The target is a bacterial BolA family transcriptional regulator, possibly a single domain of it: MSLIDEYKNRIQSSLSPTFLEVVDGSASHRGHAGAQNAGPISHLGIRIKAEALQGLLPVAQHQKIYALFADELASGAIHALQIEVLSG

The starting binder is a 124-residue nanobody: QVQLVESGGGLVQAGDSLTLSCAASGRTSSLLAMGWFRQHPGKEREFVASIISFIPKTYYADSVKGRFTISRDDVKNMVYLQMNSLKPEDTAVYYCAALKMGLTLRPVESYDYWGQGTQVTVSS

This is the structural model for those sequences.
């Protein structure tokens, strides 16, 4: 099971999305400051649609997703988290 | 458009405790984390502690773990650093910082907003 698959499973278990795309964005961001302690997926991209996110303001939507990866952001395993919440 | 103001620094003896406060104002609702950094004389700023702005998760540098505690008061928009068992090597200017983007928590470069700092001096 890949690390991407682990991250997908984490999101699935928490938010039960009807659409989920999780991508490794590391290649397009290689060389950013702070990447020295980065894990194999330093830039995690998430595109998501979920009923749990409907009706929330954009900041609250992003916070729910950030909460799932706080430990990785703290350790530096993930350097940057990029989120697109889909509507409709 | 976040302003941070630290207070509570001072001169204390080794073994003493001290609490630093950081008052946050402005557009604080979208912050990911707040934290404390410190700068020893002639050195770069280094990470001390951080707290996630919307869940009760905290993170510490190894050098302070077990002695320092970060906490927040969401009603007052305050973040605190309780420093126990202070040592002379804790002498530094302590800075409050706030992070808006989904970036890693330890590098100085991740933080968007900074206070002006408060001096802590620990004598032996």
């Amino acid at each position: 099971m890949s690390l991407i698959d682990e991250y997908k499973n984490r999101i699935q278990s928490s938010l039960s999305p009807t659409f989920l795309e999780v991508v490794d964005g590391s290649a397009s961001h290689r060389g950013h400051a702070g990447a020295q302690n980065a894990g194999p997926i330093s830039h995690l991209g998430i595109r998501i649609k979920a009923e749990a996110l409907q009706g929330l303001l954009p900041v609250a939507q992003h916070q729910k997703i950030y909460a799932l990866f706080a430990d990785e952001l703290a350790s530096g395993a993930i350097h940057a988290l990029q989120i697109e919440v889909l509507s409709g | 458009q976040v302003q941070l103001v630290e207070s509570g620094g001072g001169l204390v003896q080794a073994g003493d405790s001290l609490t630093l406060s950081c008052a946050a104002s402005g557009r604080t609702s979208s912050l990911l984390a707040m934290g404390w950094f410190r700068q020893h004389p002639g050195k770069e700023r280094e990470f001390v502690a951080s707290i996630i702005s919307f869940i009760p998760k905290t993170y510490y540098a190894d050098s302070v773990k077990g002695r320092f505690t970060i906490s927040r008061d969401d009603v007052k928009n305050m973040v605190y650093l309780q420093m126990n068992s202070l040592k002379p090597e804790d002498t530094a200017v302590y800075y409050c910082a706030a992070l808006k983007m989904g970036l890693t928590l330890r590098p100085v470069e991740s933080y968007d907003y900074w206070g002006q700092g408060t001096q802590v001096t620990v004598s032996s």

The site has two parts. A helical stretch of the target presents Gln63, Tyr66, Ala67, Ala70, Asp71, Leu73 and Ala74, mostly to the nanobody's CDR1 and CDR2. Beside it, the target's His79 sits in a loop leading into a strand at Ala80 and Leu81, where CDR3 lies alongside. Residues are numbered sequentially along each chain, not by an antibody scheme.

All structures and binding effects here are computed, and none has been measured. Each variant is made from and compared with the parent, the best design up to that point, and its mutations are kept only if it improves on that parent.

## T104N

T104N, in CDR3, is expected to reduce affinity sharply. The parent's Thr104 hydrogen-bonds to the backbone of target Leu73, pairs backbone to backbone with target His79 and packs against that histidine. With asparagine, no reliable complex emerges. Its longer amide side chain may not fit where the target's helix and loop meet.

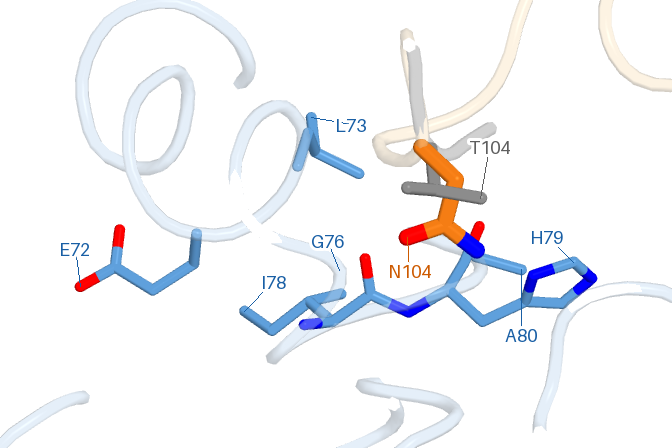
T104N overlaid on the parent's pose near target Leu73 and His79, with the old side chain gray, the new one orange and target residues blue. Dashes in these pictures mark polar contacts in a single prediction; a bond that most other predictions lack is treated as absent in the text.

## T104S

With T104S, predicted affinity rises substantially. Ser104 keeps the backbone pairing and packing with target His79, but trades the hydrogen bond to the target's Leu73 backbone for another to His79. Serine is threonine without the methyl group, which plausibly frees the hydroxyl to find a better position. This variant becomes the parent.

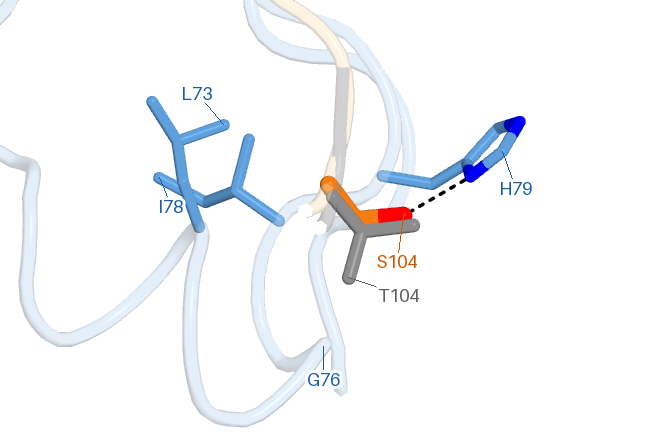
T104S with target Leu73, Gly76, Ile78 and His79.

## S29L+L32I

The CDR1 pair S29L+L32I is expected to be a weaker binder. In this parent, Ser29 only grazes target Val59 and Gln63, and Leu32 rests on target Tyr66. Leu29 makes a backbone hydrogen bond to Gln63, while Ile32 packs on both Gln63 and Tyr66. Elsewhere, the backbones of binder Leu31 and Leu103 bond to Gln63 and Tyr66 respectively, and Ser104 packs on target Leu73. These added contacts do not explain the decline.

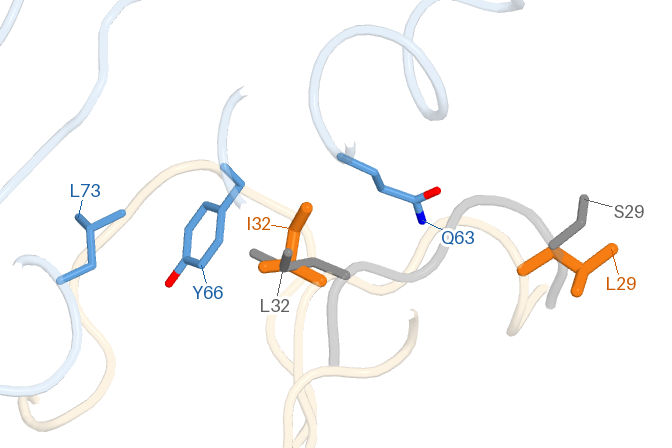
S29L+L32I with target Gln63, Tyr66 and Leu73.

## Y59F

Predicted affinity falls steeply with Y59F, in CDR2. The binder's Tyr59 lies across target Ala70, Asp71 and Ala74, hydrogen-bonding to both the side chain and backbone of Asp71. Phenylalanine keeps the ring and removes only the hydroxyl, yet the model can no longer place the binder with confidence. That suggests the hydroxyl is an important anchor.

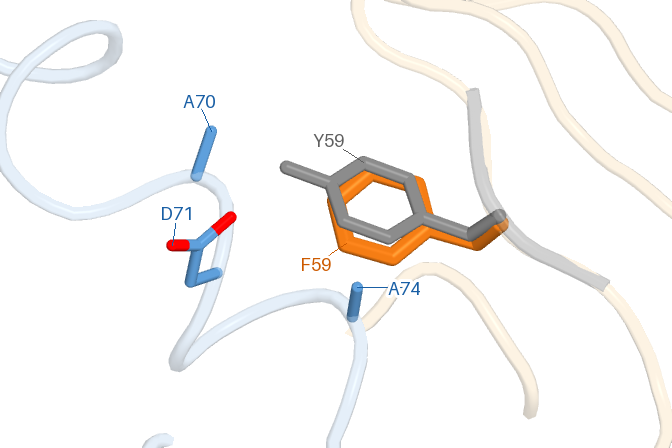
Y59F laid onto the parent's pose beside target Ala70, Asp71 and Ala74.

## S30N+S104T

S30N+S104T is expected to be a much weaker binder. The parent's Ser30, in CDR1, hardly reaches target Val59, whereas Ser104 is closely engaged with target His79. The variant has no dependable pose. Threonine has already fared far worse than serine at 104, so that reversal probably contributes, though Asn30 may add a cost of its own.

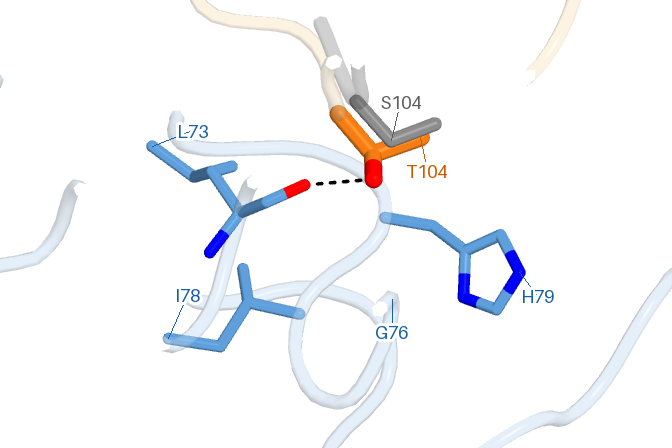
S104T with target Leu73, Gly76, Ile78 and His79.

## S104R

S104R is expected to reduce affinity greatly. Serine's compact contact with target His79 gives way to a long, positively charged side chain, and the binding mode becomes uncertain. As with asparagine, lack of room is a likely cause.

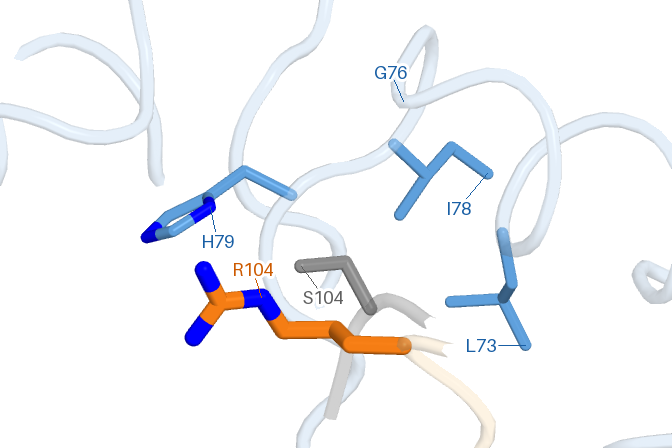
S104R among target Leu73, Gly76, Ile78 and His79.

## K57R+G102W

For K57R+G102W, predicted affinity drops a long way. In the parent, Lys57 of CDR2 forms a salt bridge with target Asp71, and Gly102 of CDR3 makes a backbone hydrogen bond with target Leu81. No convincing complex forms after the changes. Arginine preserves the charge, so putting the largest side chain on a closely paired backbone is the likelier problem, but this variant cannot separate the two.

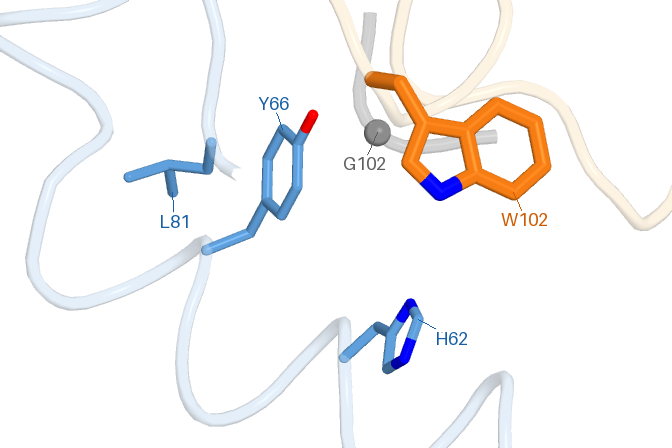
G102W with target His62, Tyr66 and Leu81.

## Y59V

Y59V is expected to be a far weaker binder. Valine has neither the ring that covers target Ala70 and Ala74 nor the hydroxyl that bonds to target Asp71, and the pose is unresolved. A small hydrophobic group appears to be no substitute for tyrosine.

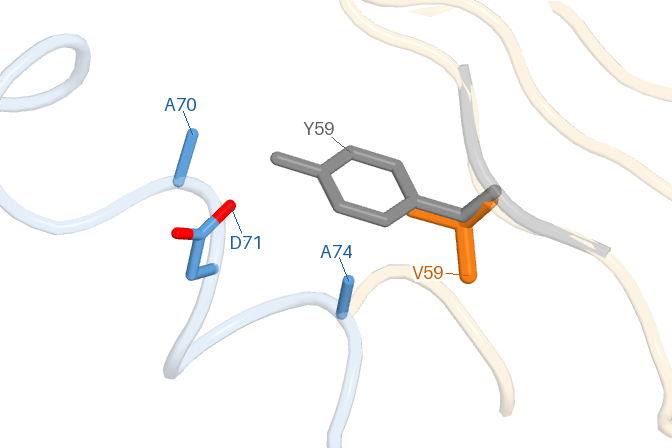
Y59V superimposed on the parent's pose at target Ala70, Asp71 and Ala74.

## S104Q

Predicted affinity falls heavily with S104Q. Glutamine can donate and accept hydrogen bonds, as Ser104 can beside target His79, but it gives no trustworthy pose. Its polar group sits much farther from the backbone, so polarity probably helps here only on a very short side chain.

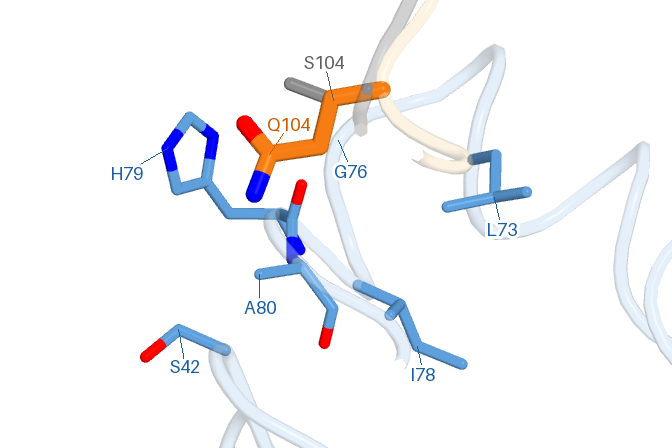
S104Q placed on the parent's pose near target Leu73, Ile78, His79 and Ala80.

## L103G+S104R

L103G+S104R is expected to reduce affinity severely. Glycine removes the binder side chain that packs on target Ala80, arginine replaces the serine at target His79, and the complex is poorly defined. S104R alone already does this much damage. Any flexibility from glycine does not rescue it, and the value of Leu103 remains unknown.

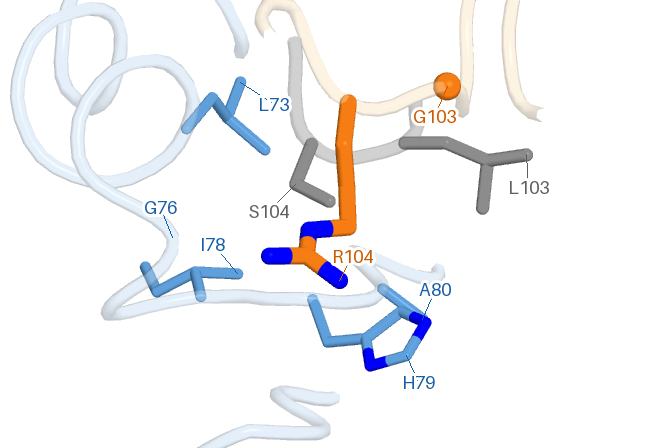
L103G+S104R with target Leu73, Ile78, His79 and Ala80.

## I55L

I55L, in CDR2, is expected to be a weaker binder. Both isomers pack on target Ala67. With leucine, however, binder Tyr59 loses its hydrogen bond to the backbone of target Asp71, while Ser104 gains packing on target Leu73. Moving the side chain's branch point may shift CDR2 enough to loosen the tyrosine anchor.

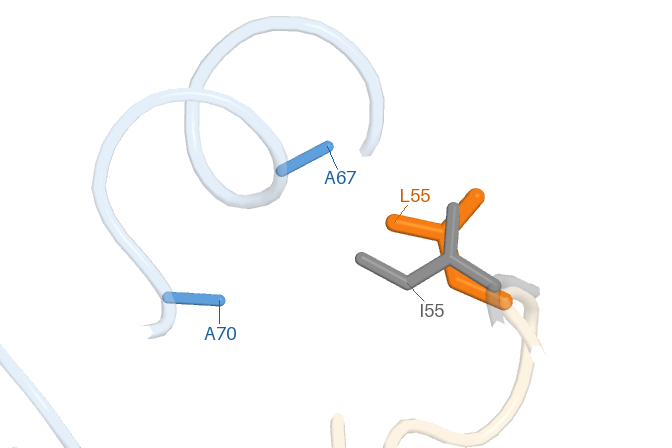
I55L beside target Ala67 and Ala70.

## L105F+S110P

With the CDR3 pair L105F+S110P, predicted affinity falls markedly. The parent's Leu105 packs on target Leu73 and Ala74 and shares a backbone hydrogen bond with Leu73, while Ser110 just brushes target His79. The variant has no reliable placement. Phenylalanine could crowd the helix end, proline could distort the binder's loop, or both.

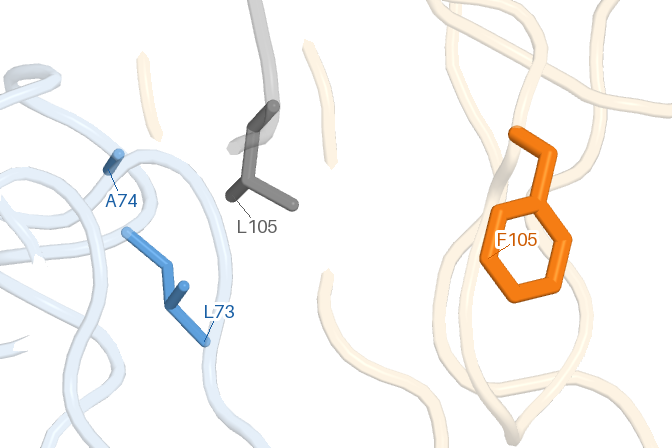
L105F overlaid on the parent's pose at target Leu73 and Ala74.

## L32F+Y59G

L32F+Y59G is expected to be a much weaker binder. It enlarges the binder residue resting on target Tyr66 and strips away the side chain that holds target Asp71, leaving the docking uncertain. Given the other substitutions at 59, losing tyrosine could be enough, so this says little about Phe32.

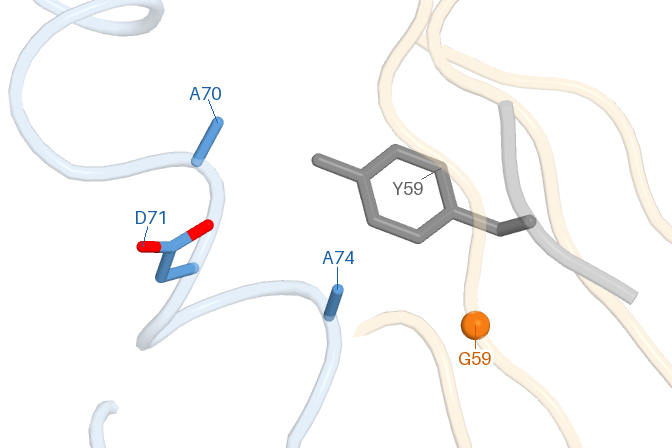
Y59G with target Ala70, Asp71 and Ala74.

## L32N+Y59R

L32N+Y59R is expected to reduce affinity sharply, and it yields no well-defined complex. Asparagine puts a polar group where Leu32 meets the ring of target Tyr66. Arginine could in principle pair with target Asp71, but may not reproduce tyrosine's flat fit over the neighboring alanines. Either change could be responsible.

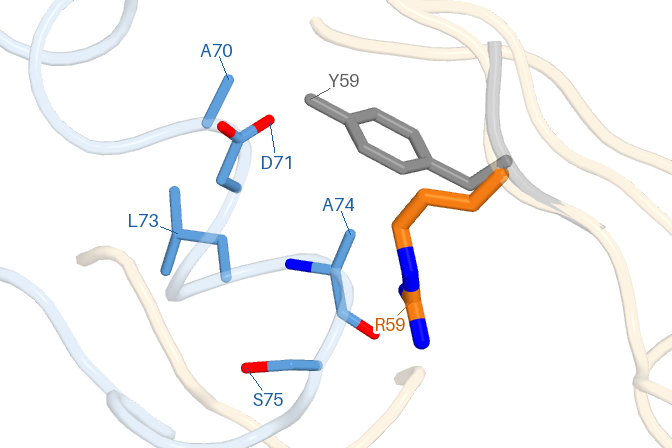
Y59R laid onto the parent's pose near target Ala70, Asp71 and Ala74.

## S29N+G102I

Predicted affinity drops steeply for S29N+G102I. The binder's Ser29 has only a glancing contact with target Val59 and Gln63, while Gly102 pairs directly with the backbone of target Leu81. The variant finds no dependable pose. Branched isoleucine may obstruct that pairing, although an effect of Asn29 cannot be excluded.

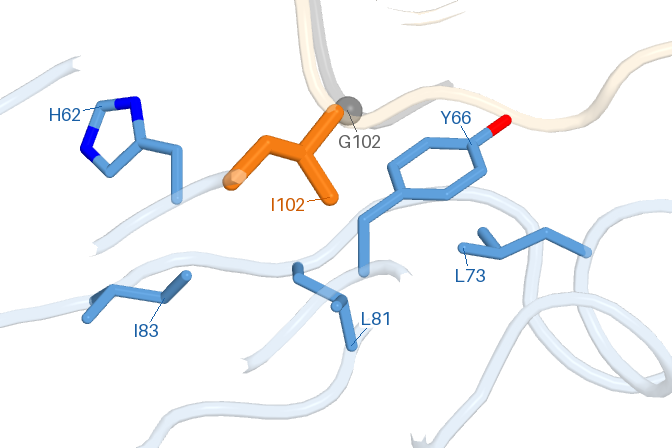
G102I among target His62, Tyr66, Leu73, Leu81 and Ile83.

## G102S

G102S is expected to be a far weaker binder. Even this small side chain, with no accompanying mutation, leaves the complex unresolved. Pairing with target Leu81 may need a very close approach, or a backbone shape that glycine adopts most easily. Either reading also fits the tryptophan and isoleucine variants.

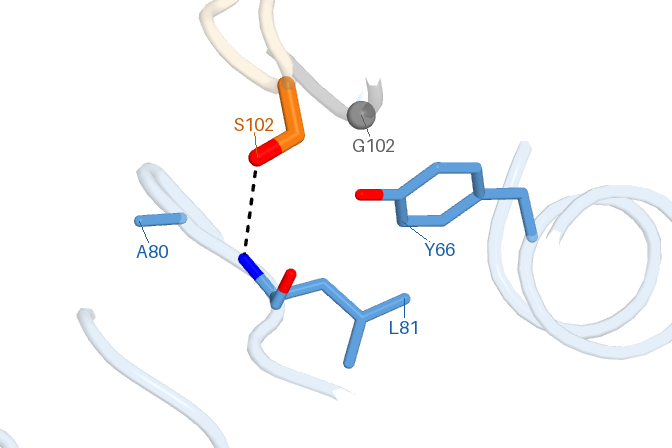
G102S beside target Tyr66, Ala80 and Leu81.

## L32F+L99I

L32F+L99I is expected to enhance affinity. Phe32 keeps leucine's packing on target Tyr66 and also reaches target Leu73. Binder position 99, in CDR3, has no persistent target contact before or after. The gain could come from broader hydrophobic packing, from Ile99 shaping the loop, or from both. The two mutations pass into the new parent.

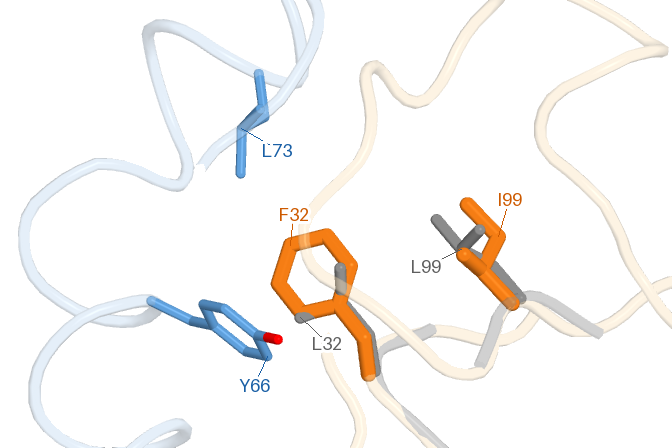
L32F+L99I with target Tyr66 and Leu73.

## F32L+S110N

With F32L+S110N, predicted affinity rises. The restored Leu32 keeps target Tyr66 but gives up target Leu73. Asn110 lightly touches target His79, where this parent's serine has no lasting contact. Meanwhile, the binder's unmutated Met101 now packs on target His62, Gln63 and Tyr66. CDR3 may be settling differently, though neither mutation can be credited alone. Phenylalanine is evidently not required at 32, and this variant, still carrying Ile99, becomes the parent.

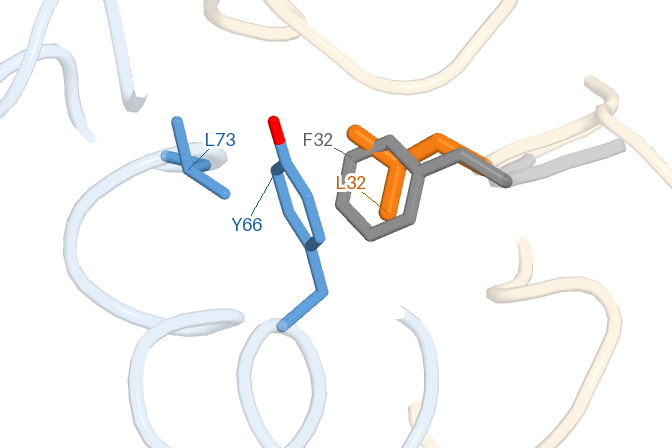
F32L with target Tyr66 and Leu73.

## I52F

I52F, in CDR2, is expected to reduce affinity considerably. Phe52 packs on target Ala70 just as isoleucine does, but binder Tyr59 loses its own contact with Ala70, and binder Met101 leaves target His62. The larger ring probably displaces its neighbors instead of filling empty space.

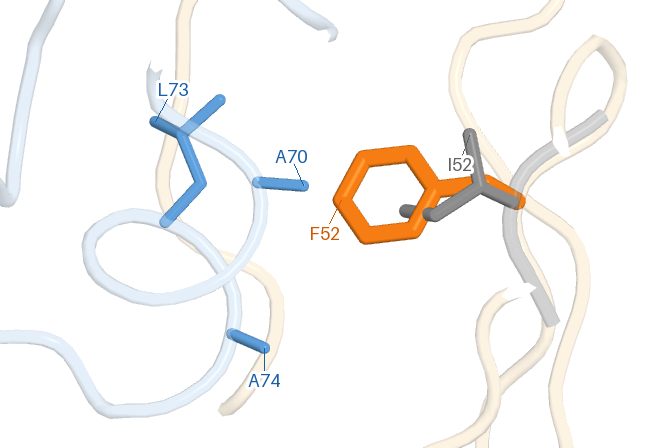
I52F with target Ala70, Leu73 and Ala74.

## What this target wants

The best design combines T104S, L99I and S110N. It has a confidently modelled interface and is expected to be a much stronger binder than the starting nanobody: QVQLVESGGGLVQAGDSLTLSCAASGRTSSLLAMGWFRQHPGKEREFVASIISFIPKTYYADSVKGRFTISRDDVKNMVYLQMNSLKPEDTAVYYCAAIKMGLSLRPVENYDYWGQGTQVTVSS

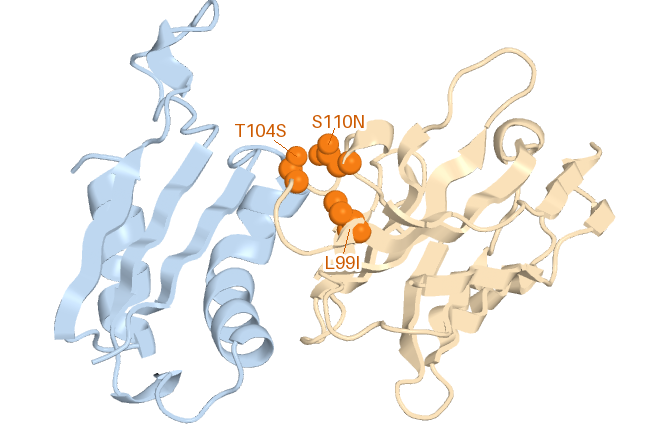
The final complex, with the target pale blue, the binder pale orange and side chains that differ from the start shown as orange spheres.

Along the target's loop and strand, the predictions favor a CDR3 that lies close and bonds through its backbone. That means glycine at binder position 102, opposite target Leu81, and serine at 104, against target His79. Binder Leu103 covers target Ala80, and Leu105 and Arg106 hold the helix end at target Leu73 and Ala74, although none of these three is tested alone.

On the helix, the predictions favor tyrosine at binder position 59, with its hydroxyl on target Asp71 and the salt bridge from Lys57 alongside. Isoleucines at 52 and 55 suit target Ala70 and Ala67. Binder Leu32, Phe54 and Met101 supply hydrophobic packing around target Tyr66. Ile99 and Asn110 belong to the favored combination, but their separate contributions are unknown.

The changes to avoid, by these predictions, are adding a side chain at 102, going larger than serine at 104, losing the tyrosine hydroxyl at 59, and swapping the CDR2 isoleucines for residues that disturb that tyrosine.